The problem this site poses is one of mixed chemistry. The target offers a helical surface rich in tryptophan, tyrosine and methionine, which favors close nonpolar packing. Charges of both signs sit around that surface, and beside it runs a glycine-containing loop whose backbone is open to hydrogen bonding. A binder has to cover the greasy part without burying a charge badly.

The target is the soluble lytic murein transglycosylase from Thermosipho, possibly a single domain of it; enzymes of this family cleave the bacterial cell wall. The binder is a 76-residue miniprotein. Both the structures and the binding outcomes described here are computed estimates, and only experiment could confirm them.

Target sequence: MDEKIEEYIEETCIANNVDPDLVKAIIMTESGGNTDAESYYARGLMQISKIALKEINDLYRLNLTWDDMFNPYHNISIGVLYLKRLIDYFITKYPYNPFSVNFAIMAYNFGIGMVNQWLRNTKPDNRFIDEYIPKETRDHLLDVMWWYTYFRNRKIDK

Starting binder sequence: SSDDIALLAIALMAPDVQPRNPSPKYVEEMKEAVKHFKESVEKDKGLSKIERERLEEMIARKEKRVKELEEELKKR

A model of the two together, with the target as the first chain:
């Protein structure tokens, strides 16, 4: 990733009390670091959806547009705030569960409603063996963990 | 550390998920990540024979995937 973009990730994450290595991992999983990445439902580095954009615009009284999601700095700002809300939600809901942040990562891809439905039905403690988790959601979580481990270990080894 | 190797083992179970049309820079970062994990496994003296063999198989699968991505880039 571009050094200026990485610096912005660090600054934005520190300001919001979010782990910057987790945000870097989500970026690699969602877009591979491509600012121009686009699917039918999502745009940019963190693959921001229209729903996520509207939610964060409304909550923080912002006026960012759908085209702004190709701007890496606006994209990261929205994505970090959205991720923070998901993390805060699951930590508040499950304060003693060591997997609460994993639920937020799953919800980033799968949606908070579907993760809540899954948790009501299965009560899983093993995020990798539970056959009730949709394959796409499990694959996404594992890929985020792979990049997260890389970014964290690279920092420790230095 | 032992915690990093355990997390590494979990991460190496991940399927080959990638963005569409991965960039050369993405492929280079993936190569560096595979190299990093391979070195971590080689340095960890606490692995059992079975654990080491499993991690080495998973790393080999990732190495094969990197080579496939490099070949895809040559076609662009």

In the starting model, three parts of the binder meet the target. Helix 1 places Asp4 in a salt bridge with target Arg152, and Ile10 and Ala11 against target Met145 and Trp146. The following loop lays Pro15, Val17 and Pro19 along the target. Helix 2 supplies Tyr26, Glu29, Ala33, His36 and Phe37. Each variant below is compared with the working design, the best so far; its edits are kept only if it comes out ahead.

The first variant changes alanine 11 to phenylalanine and glutamate 32 to glutamine. It is inferior by the score. Ala11, on helix 1, packs on target Trp146, while Glu32, on helix 2, only grazes target Tyr150. The model gives no dependable placement for either new side chain, so their contacts are unknown. One inference is that phenylalanine is too bulky for a spot that alanine fills.

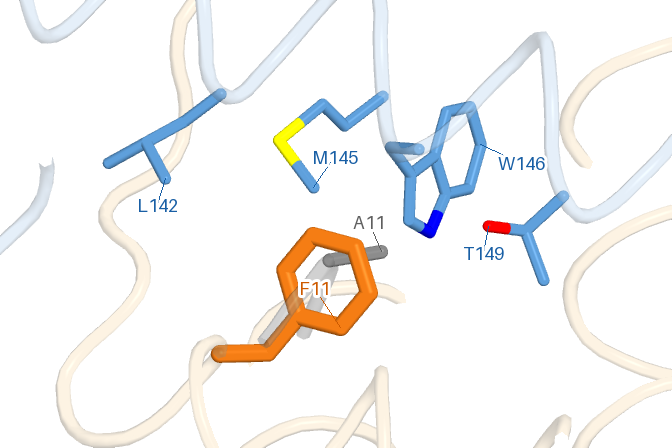
Close-up of alanine 11 to phenylalanine, with the old side chain gray, the new one orange and target Leu142, Met145, Trp146 and Thr149 blue; the variant is laid onto the earlier design's pose. These views use one predicted model apiece and draw its polar contacts as dashes; the text counts only contacts that most of the models share.

Next come leucine 8 to isoleucine and isoleucine 10 to threonine, both on helix 1. This variant comes out ahead in the prediction, and both edits join the working design. Residue 8 stays at the edge, lightly touching target Thr149 and now Asn153. Residue 10 gives up its packing on target Phe128 and Met145, keeping a slight touch on Met145. Elsewhere, binder Ala11 gains target Thr149, Met30 gains Trp147 and Val34 gains Trp146. Those gains may outweigh the loss at position 10, though the two edits cannot be separated.

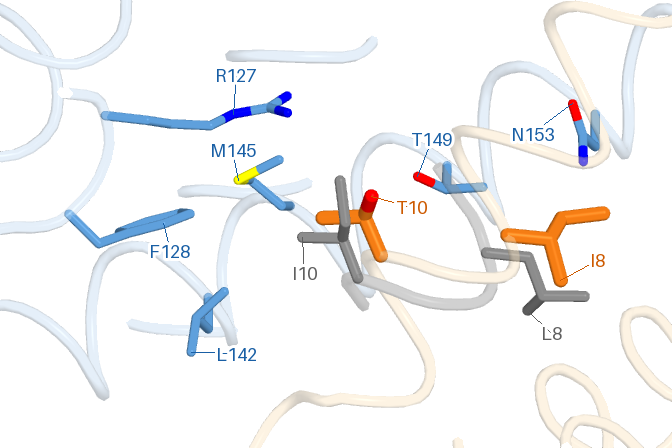
Close-up of leucine 8 to isoleucine and isoleucine 10 to threonine, with target Arg127, Phe128, Leu142, Met145, Thr149 and Asn153.

Now take alanine 11 to asparagine with histidine 36 to asparagine. The pair is far inferior by the score. Ala11 packs on target Trp146 and Thr149; His36, on helix 2, packs on target Tyr150, Asn153 and Asp157 and hydrogen-bonds to Asp157. Neither asparagine can be placed reliably. A polar side chain probably suits the surface of Trp146 less well than alanine's small nonpolar one.

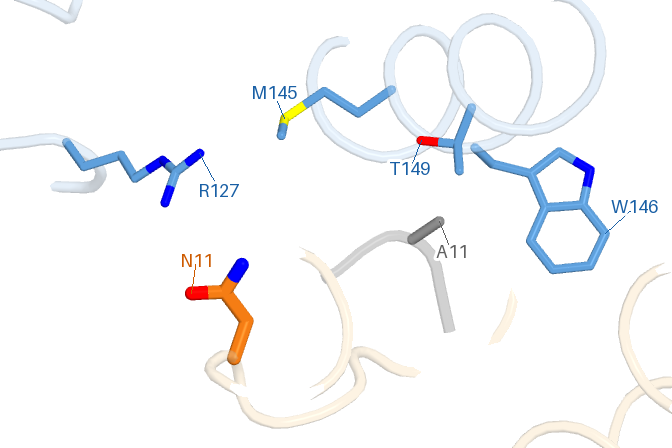
Close-up of alanine 11 to asparagine, laid onto the earlier design's pose, with target Arg127, Met145, Trp146 and Thr149.

Another variant edits tyrosine 26 to leucine and glutamate 32 to serine, both on helix 2. It is predicted to be strongly harmful. Tyr26 packs on target Met28, Gly32 and Trp147, whereas Glu32 makes only slight contact with target Tyr150. The model does not settle where the replacements go. Leucine is nonpolar but has no aromatic ring, which may matter next to Trp147.

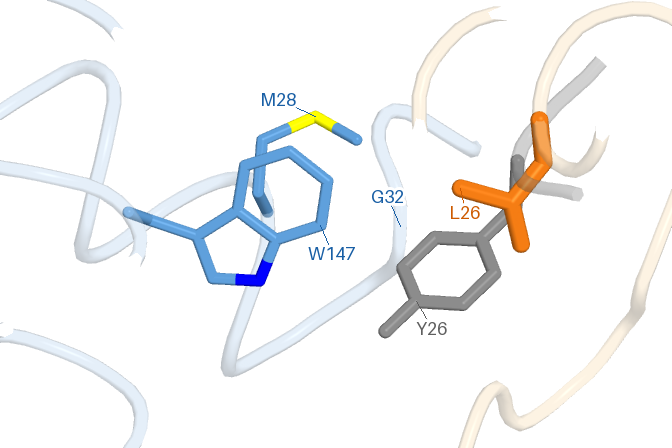
Close-up of tyrosine 26 to leucine, with target Met28, Gly32 and Trp147.

Proline 15 to histidine is then paired with phenylalanine 37 to lysine. The variant comes out behind in the prediction. Pro15, in the loop after helix 1, packs on target Asp139 and Leu142. Phe37, on helix 2, packs on target Trp146, Thr149 and Tyr150. The new contacts are unresolved. Swapping an aromatic ring for a charged chain between Trp146 and Tyr150 is a plausible cost.

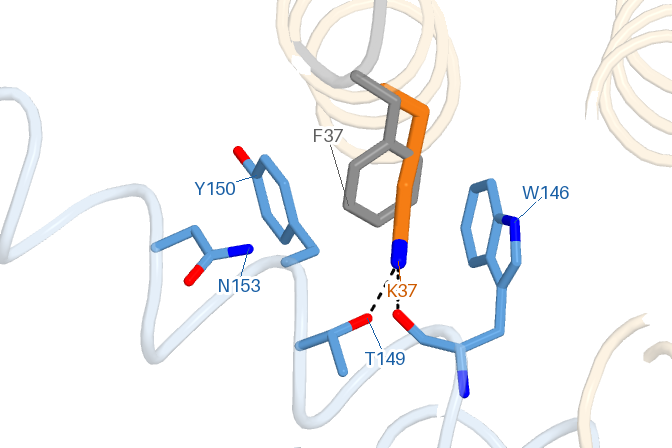
Close-up of phenylalanine 37 to lysine, with target Trp146, Thr149, Tyr150 and Asn153.

The same position appears again in phenylalanine 37 to tyrosine, alongside methionine 30 to glutamate. By the score this variant is far inferior. Met30, also on helix 2, packs on target Trp146 and Trp147, and Phe37 has the contacts just described. No trustworthy position emerges for either new residue. Glutamate puts a negative charge where a nonpolar side chain had covered two tryptophans, a likely problem; what the tyrosine does alone remains open.

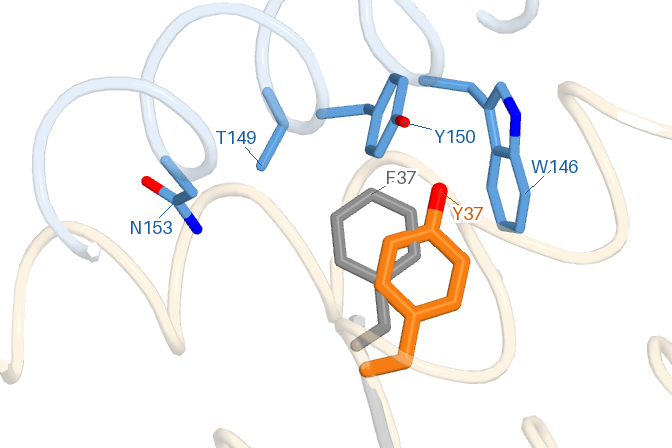
Close-up of phenylalanine 37 to tyrosine, laid onto the earlier design's pose, with target Trp146, Thr149, Tyr150 and Asn153.

Two acidic residues turn basic in the next variant: aspartate 4 to arginine and glutamate 29 to arginine. The result is inferior by the score. Here the new contacts are visible. Arg4, on helix 1, packs on target Asn153, which Asp4 merely grazed. On helix 2, Glu29 had a salt bridge with target Arg154 and a hydrogen bond to Tyr150. Arg29 keeps packing on target Met28 and Trp147 and forms a salt bridge with target Glu6, but it sits near Arg154 with the same charge. That repulsion probably counts against it. Binder His36 also loses its contacts with target Asp157.

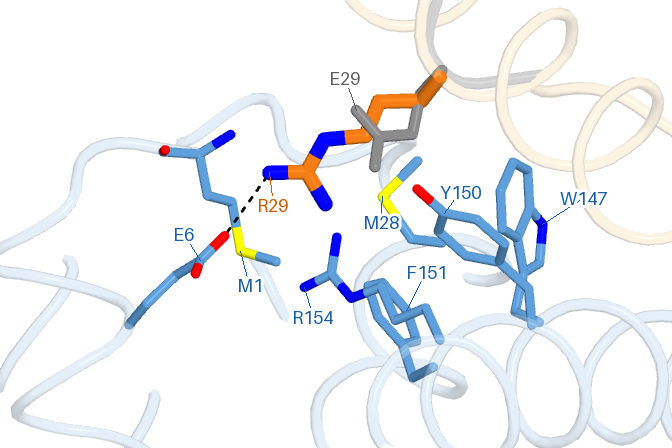
Close-up of glutamate 29 to arginine, with target Met1, Glu6, Met28, Trp147, Tyr150, Phe151 and Arg154.

Proline 15 to alanine comes together with glutamate 29 to isoleucine. Prediction puts this variant far behind. Pro15 had packed on target Asp139 and Leu142, and Glu29 had paired with Arg154 while packing on target Met28, Trp147 and Tyr150. Both replacements lack a reliable placement. Isoleucine can offer nonpolar packing but no charge to answer Arg154, which may explain part of the loss.

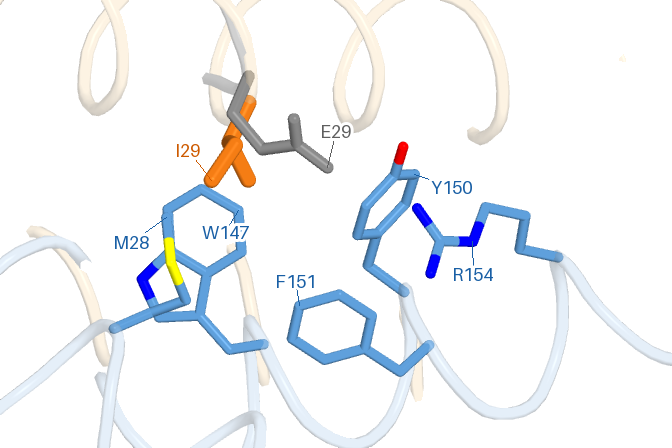
Close-up of glutamate 29 to isoleucine, laid onto the earlier design's pose, with target Met28, Trp147, Tyr150, Phe151 and Arg154.

Keep proline 15 to alanine, but make the partner glutamate 29 to methionine. Again the variant is far inferior by the score. Methionine is longer and more flexible than isoleucine, yet it too is uncharged, so the missing partner for target Arg154 remains a reasonable inference. The model leaves its contacts uncertain, and the shared proline edit could also contribute.

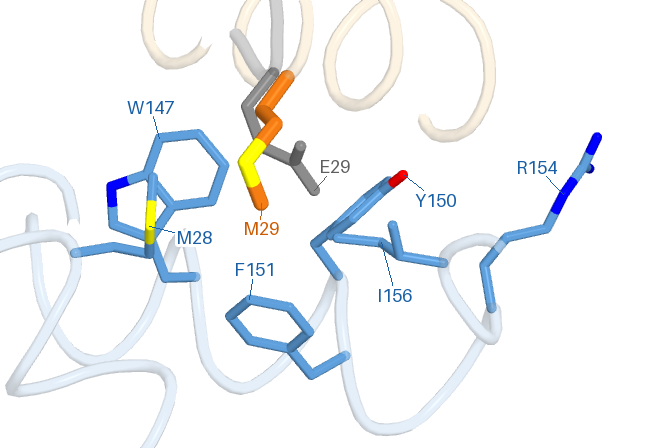
Close-up of glutamate 29 to methionine, with target Met28, Trp147, Tyr150, Phe151, Arg154 and Ile156.

Glutamate 29 to valine follows, now with alanine 11 to histidine. The pair is predicted to be very harmful. Ala11 had packed on target Trp146 and Thr149, and Glu29 had held its salt bridge with Arg154. Neither new side chain settles in the model. Valine is both uncharged and shorter than glutamate, so it probably cannot replace that interaction; histidine's share cannot be told apart.

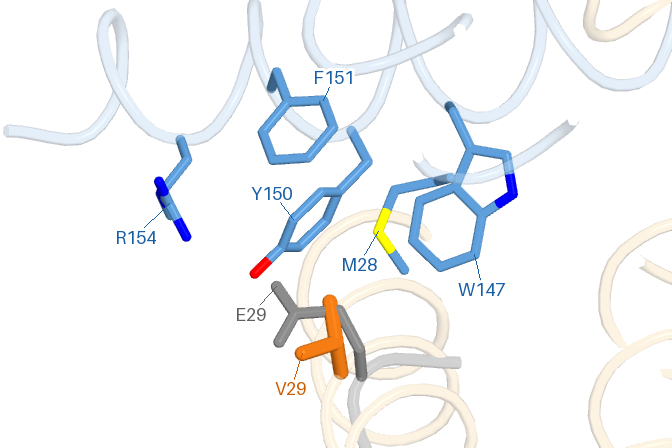
Close-up of glutamate 29 to valine, with target Met28, Trp147, Tyr150, Phe151 and Arg154.

Three edits arrive together: tyrosine 26 to phenylalanine, alanine 33 to phenylalanine and lysine 62 to methionine. Their variant falls far behind in the prediction. Tyr26 packs on target Met28, Gly32 and Trp147; Ala33, on helix 2, packs on target Trp146 and Tyr150; Lys62, on helix 3, packs on target Trp146. None of the new contacts is resolved. Phenylalanine is much larger than alanine, so crowding at position 33 is one possibility, but the effect of removing only tyrosine's hydroxyl stays unknown.

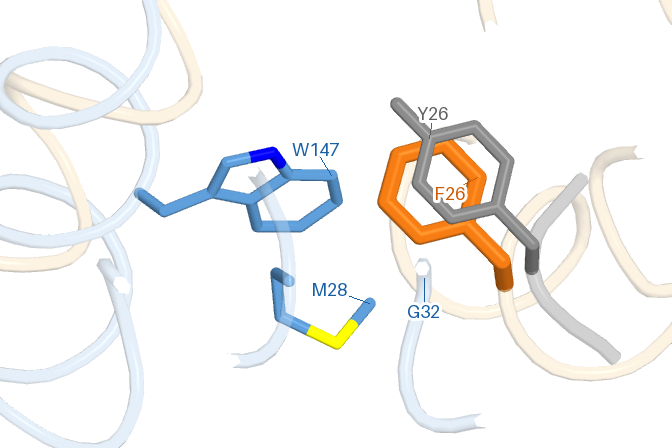
Close-up of tyrosine 26 to phenylalanine, laid onto the earlier design's pose, with target Met28, Gly32 and Trp147.

Then isoleucine 8 becomes alanine, alanine 33 becomes methionine and phenylalanine 37 becomes methionine. The set is inferior by the score. Ile8 only brushes target Thr149 and Asn153, while Ala33 and Phe37 both pack on target Trp146 and Tyr150. The replacements have no settled positions. Methionine at 37 is nonpolar but not aromatic, a loss that may matter in this aromatic patch.

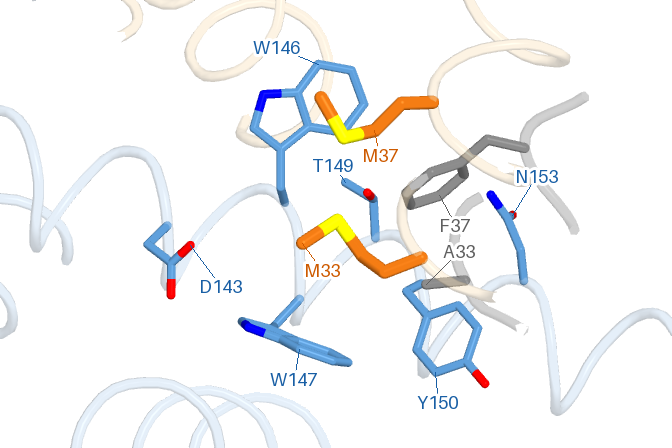
Close-up of alanine 33 to methionine and phenylalanine 37 to methionine, with target Asp143, Trp146, Trp147, Thr149, Tyr150 and Asn153.

A larger step at the same alanine is alanine 33 to tryptophan, made with proline 19 to glutamine and lysine 62 to leucine. This variant comes out behind. Pro19, in the loop, had packed on target Ser31 and Gly32, and Lys62 on target Trp146. Where the new side chains go is unclear. Tryptophan's size is the simplest suspect, since alanine already sits directly against target Trp146 and Tyr150.

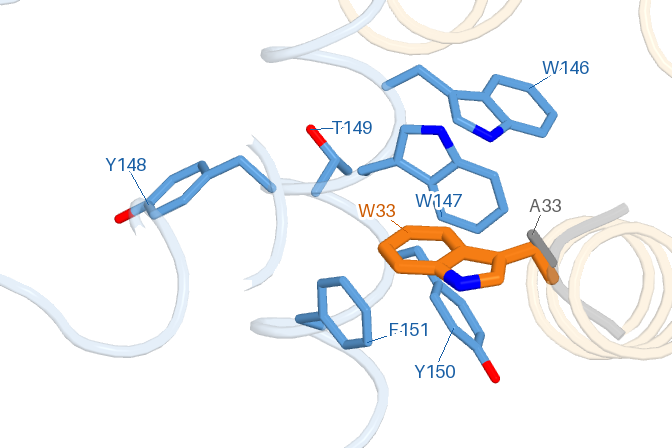
Close-up of alanine 33 to tryptophan, laid onto the earlier design's pose, with target Trp146, Trp147, Tyr148, Thr149, Tyr150 and Phe151.

Consider glutamate 29 to glutamine with methionine 30 to valine. The variant is far inferior by the score. Glutamine closely matches glutamate in size and stays polar, but it is neutral, so the salt bridge with target Arg154 cannot form. That is the likeliest reading at position 29. Met30 had packed on target Trp146 and Trp147, and shorter valine may add to the loss; neither contact is resolved.

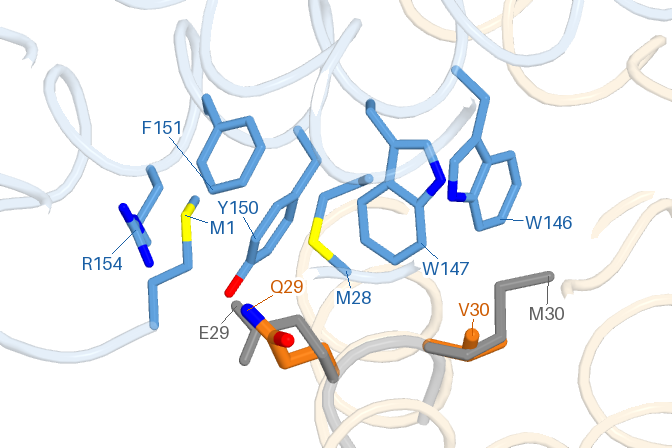
Close-up of glutamate 29 to glutamine and methionine 30 to valine, with target Met1, Met28, Trp146, Trp147, Tyr150, Phe151 and Arg154.

On helix 1, alanine 9 to lysine joins alanine 11 to glycine. The pair is superior by the score, and both edits are carried forward. Residue 9 has no steady contact with the target before or after. Gly11 keeps only a slight touch on target Trp146, losing Thr149. Elsewhere, Leu7 packs on target Thr149, the backbone of Asn21 hydrogen-bonds to target Asn34, and the backbones of Ser23 and target Gly32 pair. His36 loses target Asp157. The new loop hydrogen bonds may account for the gain, but why these edits would bring them is not evident.

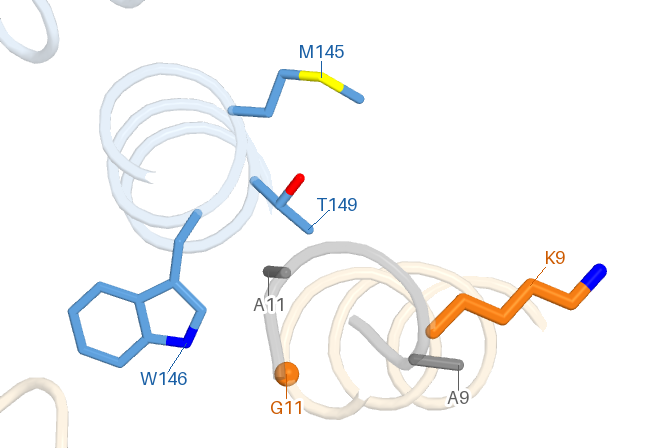
Close-up of alanine 9 to lysine and alanine 11 to glycine, with target Met145, Trp146 and Thr149.

Glycine 11 now returns to alanine, with valine 17 to isoleucine and histidine 36 to asparagine. The variant is far superior by the score, and all three edits enter the working design. Ala11 again packs on target Trp146 and Thr149, a nonpolar contact that may help. Ile17, in the loop, keeps target Asp143 but loses Asp139. Asn36 barely reaches target Tyr150, where His36 had also packed on and hydrogen-bonded to Asn153. Lys25 leaves target Met1 and Ala33 leaves Trp147. On contacts alone, so large a gain is not explained.

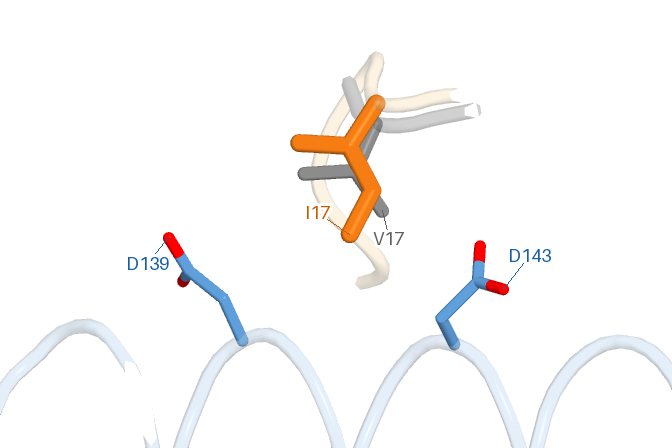
Close-up of valine 17 to isoleucine, with target Asp139 and Asp143.

Isoleucine 8 to proline and tyrosine 26 to histidine make up another variant. It is predicted to be strongly harmful. Ile8 only skims target Thr149 and Asn153, but Tyr26 packs on target Met28, Gly32 and Trp147. The model is undecided about both replacements. Histidine has a smaller, more polar ring than tyrosine, perhaps a poorer cover for Met28 and Trp147, although proline within helix 1 could also be to blame.

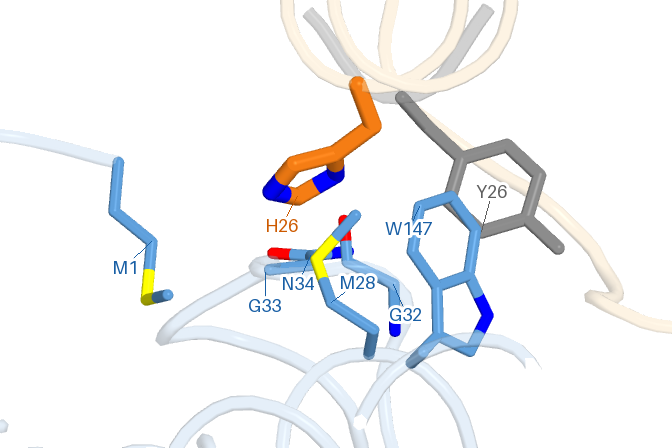
Close-up of tyrosine 26 to histidine, laid onto the earlier design's pose, with target Met1, Met28, Gly32, Gly33, Asn34 and Trp147.

Arginine 20 to serine is combined with tyrosine 26 to asparagine. The outcome is far behind the working design in the prediction. Arg20, in the loop, lightly touches target Glu38 and Ser39. Tyr26 makes the broader contact, and asparagine, small and polar with no ring, probably cannot replace it. Neither new placement is dependable, and the two edits remain entangled.

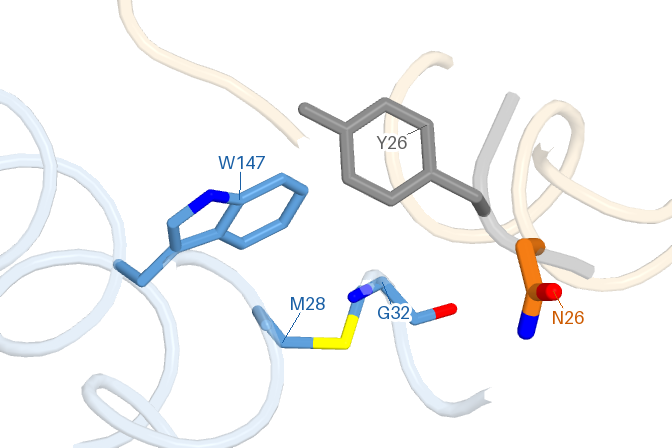
Close-up of tyrosine 26 to asparagine, laid onto the earlier design's pose, with target Met28, Gly32 and Trp147.

The overall best is therefore the variant that restores alanine 11 and brings in isoleucine 17 and asparagine 36. Relative to the start it also carries isoleucine 8, lysine 9 and threonine 10, and it is far superior by the score.

Final binder sequence: SSDDIALIKTALMAPDIQPRNPSPKYVEEMKEAVKNFKESVEKDKGLSKIERERLEEMIARKEKRVKELEEELKKR

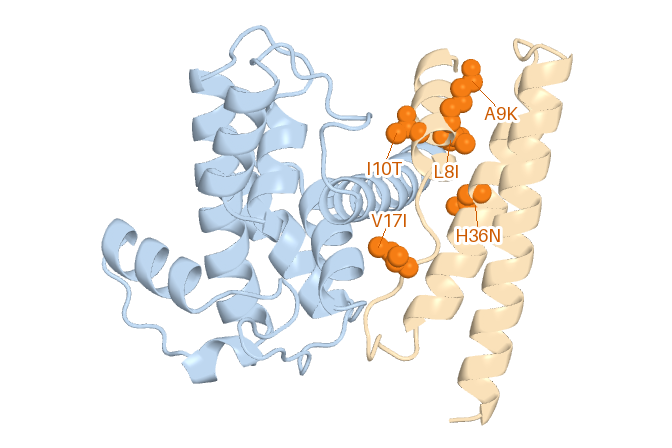
The whole final complex, with the target pale blue, the binder pale orange and the side chains that differ from the start shown as orange spheres.

What does this target want from a binder? The predictions favor a negative charge at position 29, facing target Arg154: arginine, isoleucine, methionine, valine and glutamine all appear in variants that fall behind. They favor tyrosine at 26, over target Met28 and Trp147; leucine, phenylalanine, histidine and asparagine there all accompany large losses. Phenylalanine at 37 and methionine at 30 cover the tryptophan surface, and no replacement tried at either comes out ahead. Since every one of these variants carries more than one edit, this is consistent evidence rather than proof for any single position.

Small residues are favored where helices 1 and 2 press close. Alanine serves at 11, where glycine also appears in a variant that gains, and at 33, where phenylalanine, methionine and tryptophan all sit in losing sets. In the loop, the final model keeps Pro15 and Pro19 packed on the target, while Asn21 and Ser23 hydrogen-bond to target Asn34 and Gly32. Position 36 looks more forgiving: asparagine appears once in a large loss and once in a large gain. The things to avoid, as far as the predictions go, are losing the acid near Arg154, placing a charge against the tryptophans, and forcing bulk into the alanine positions.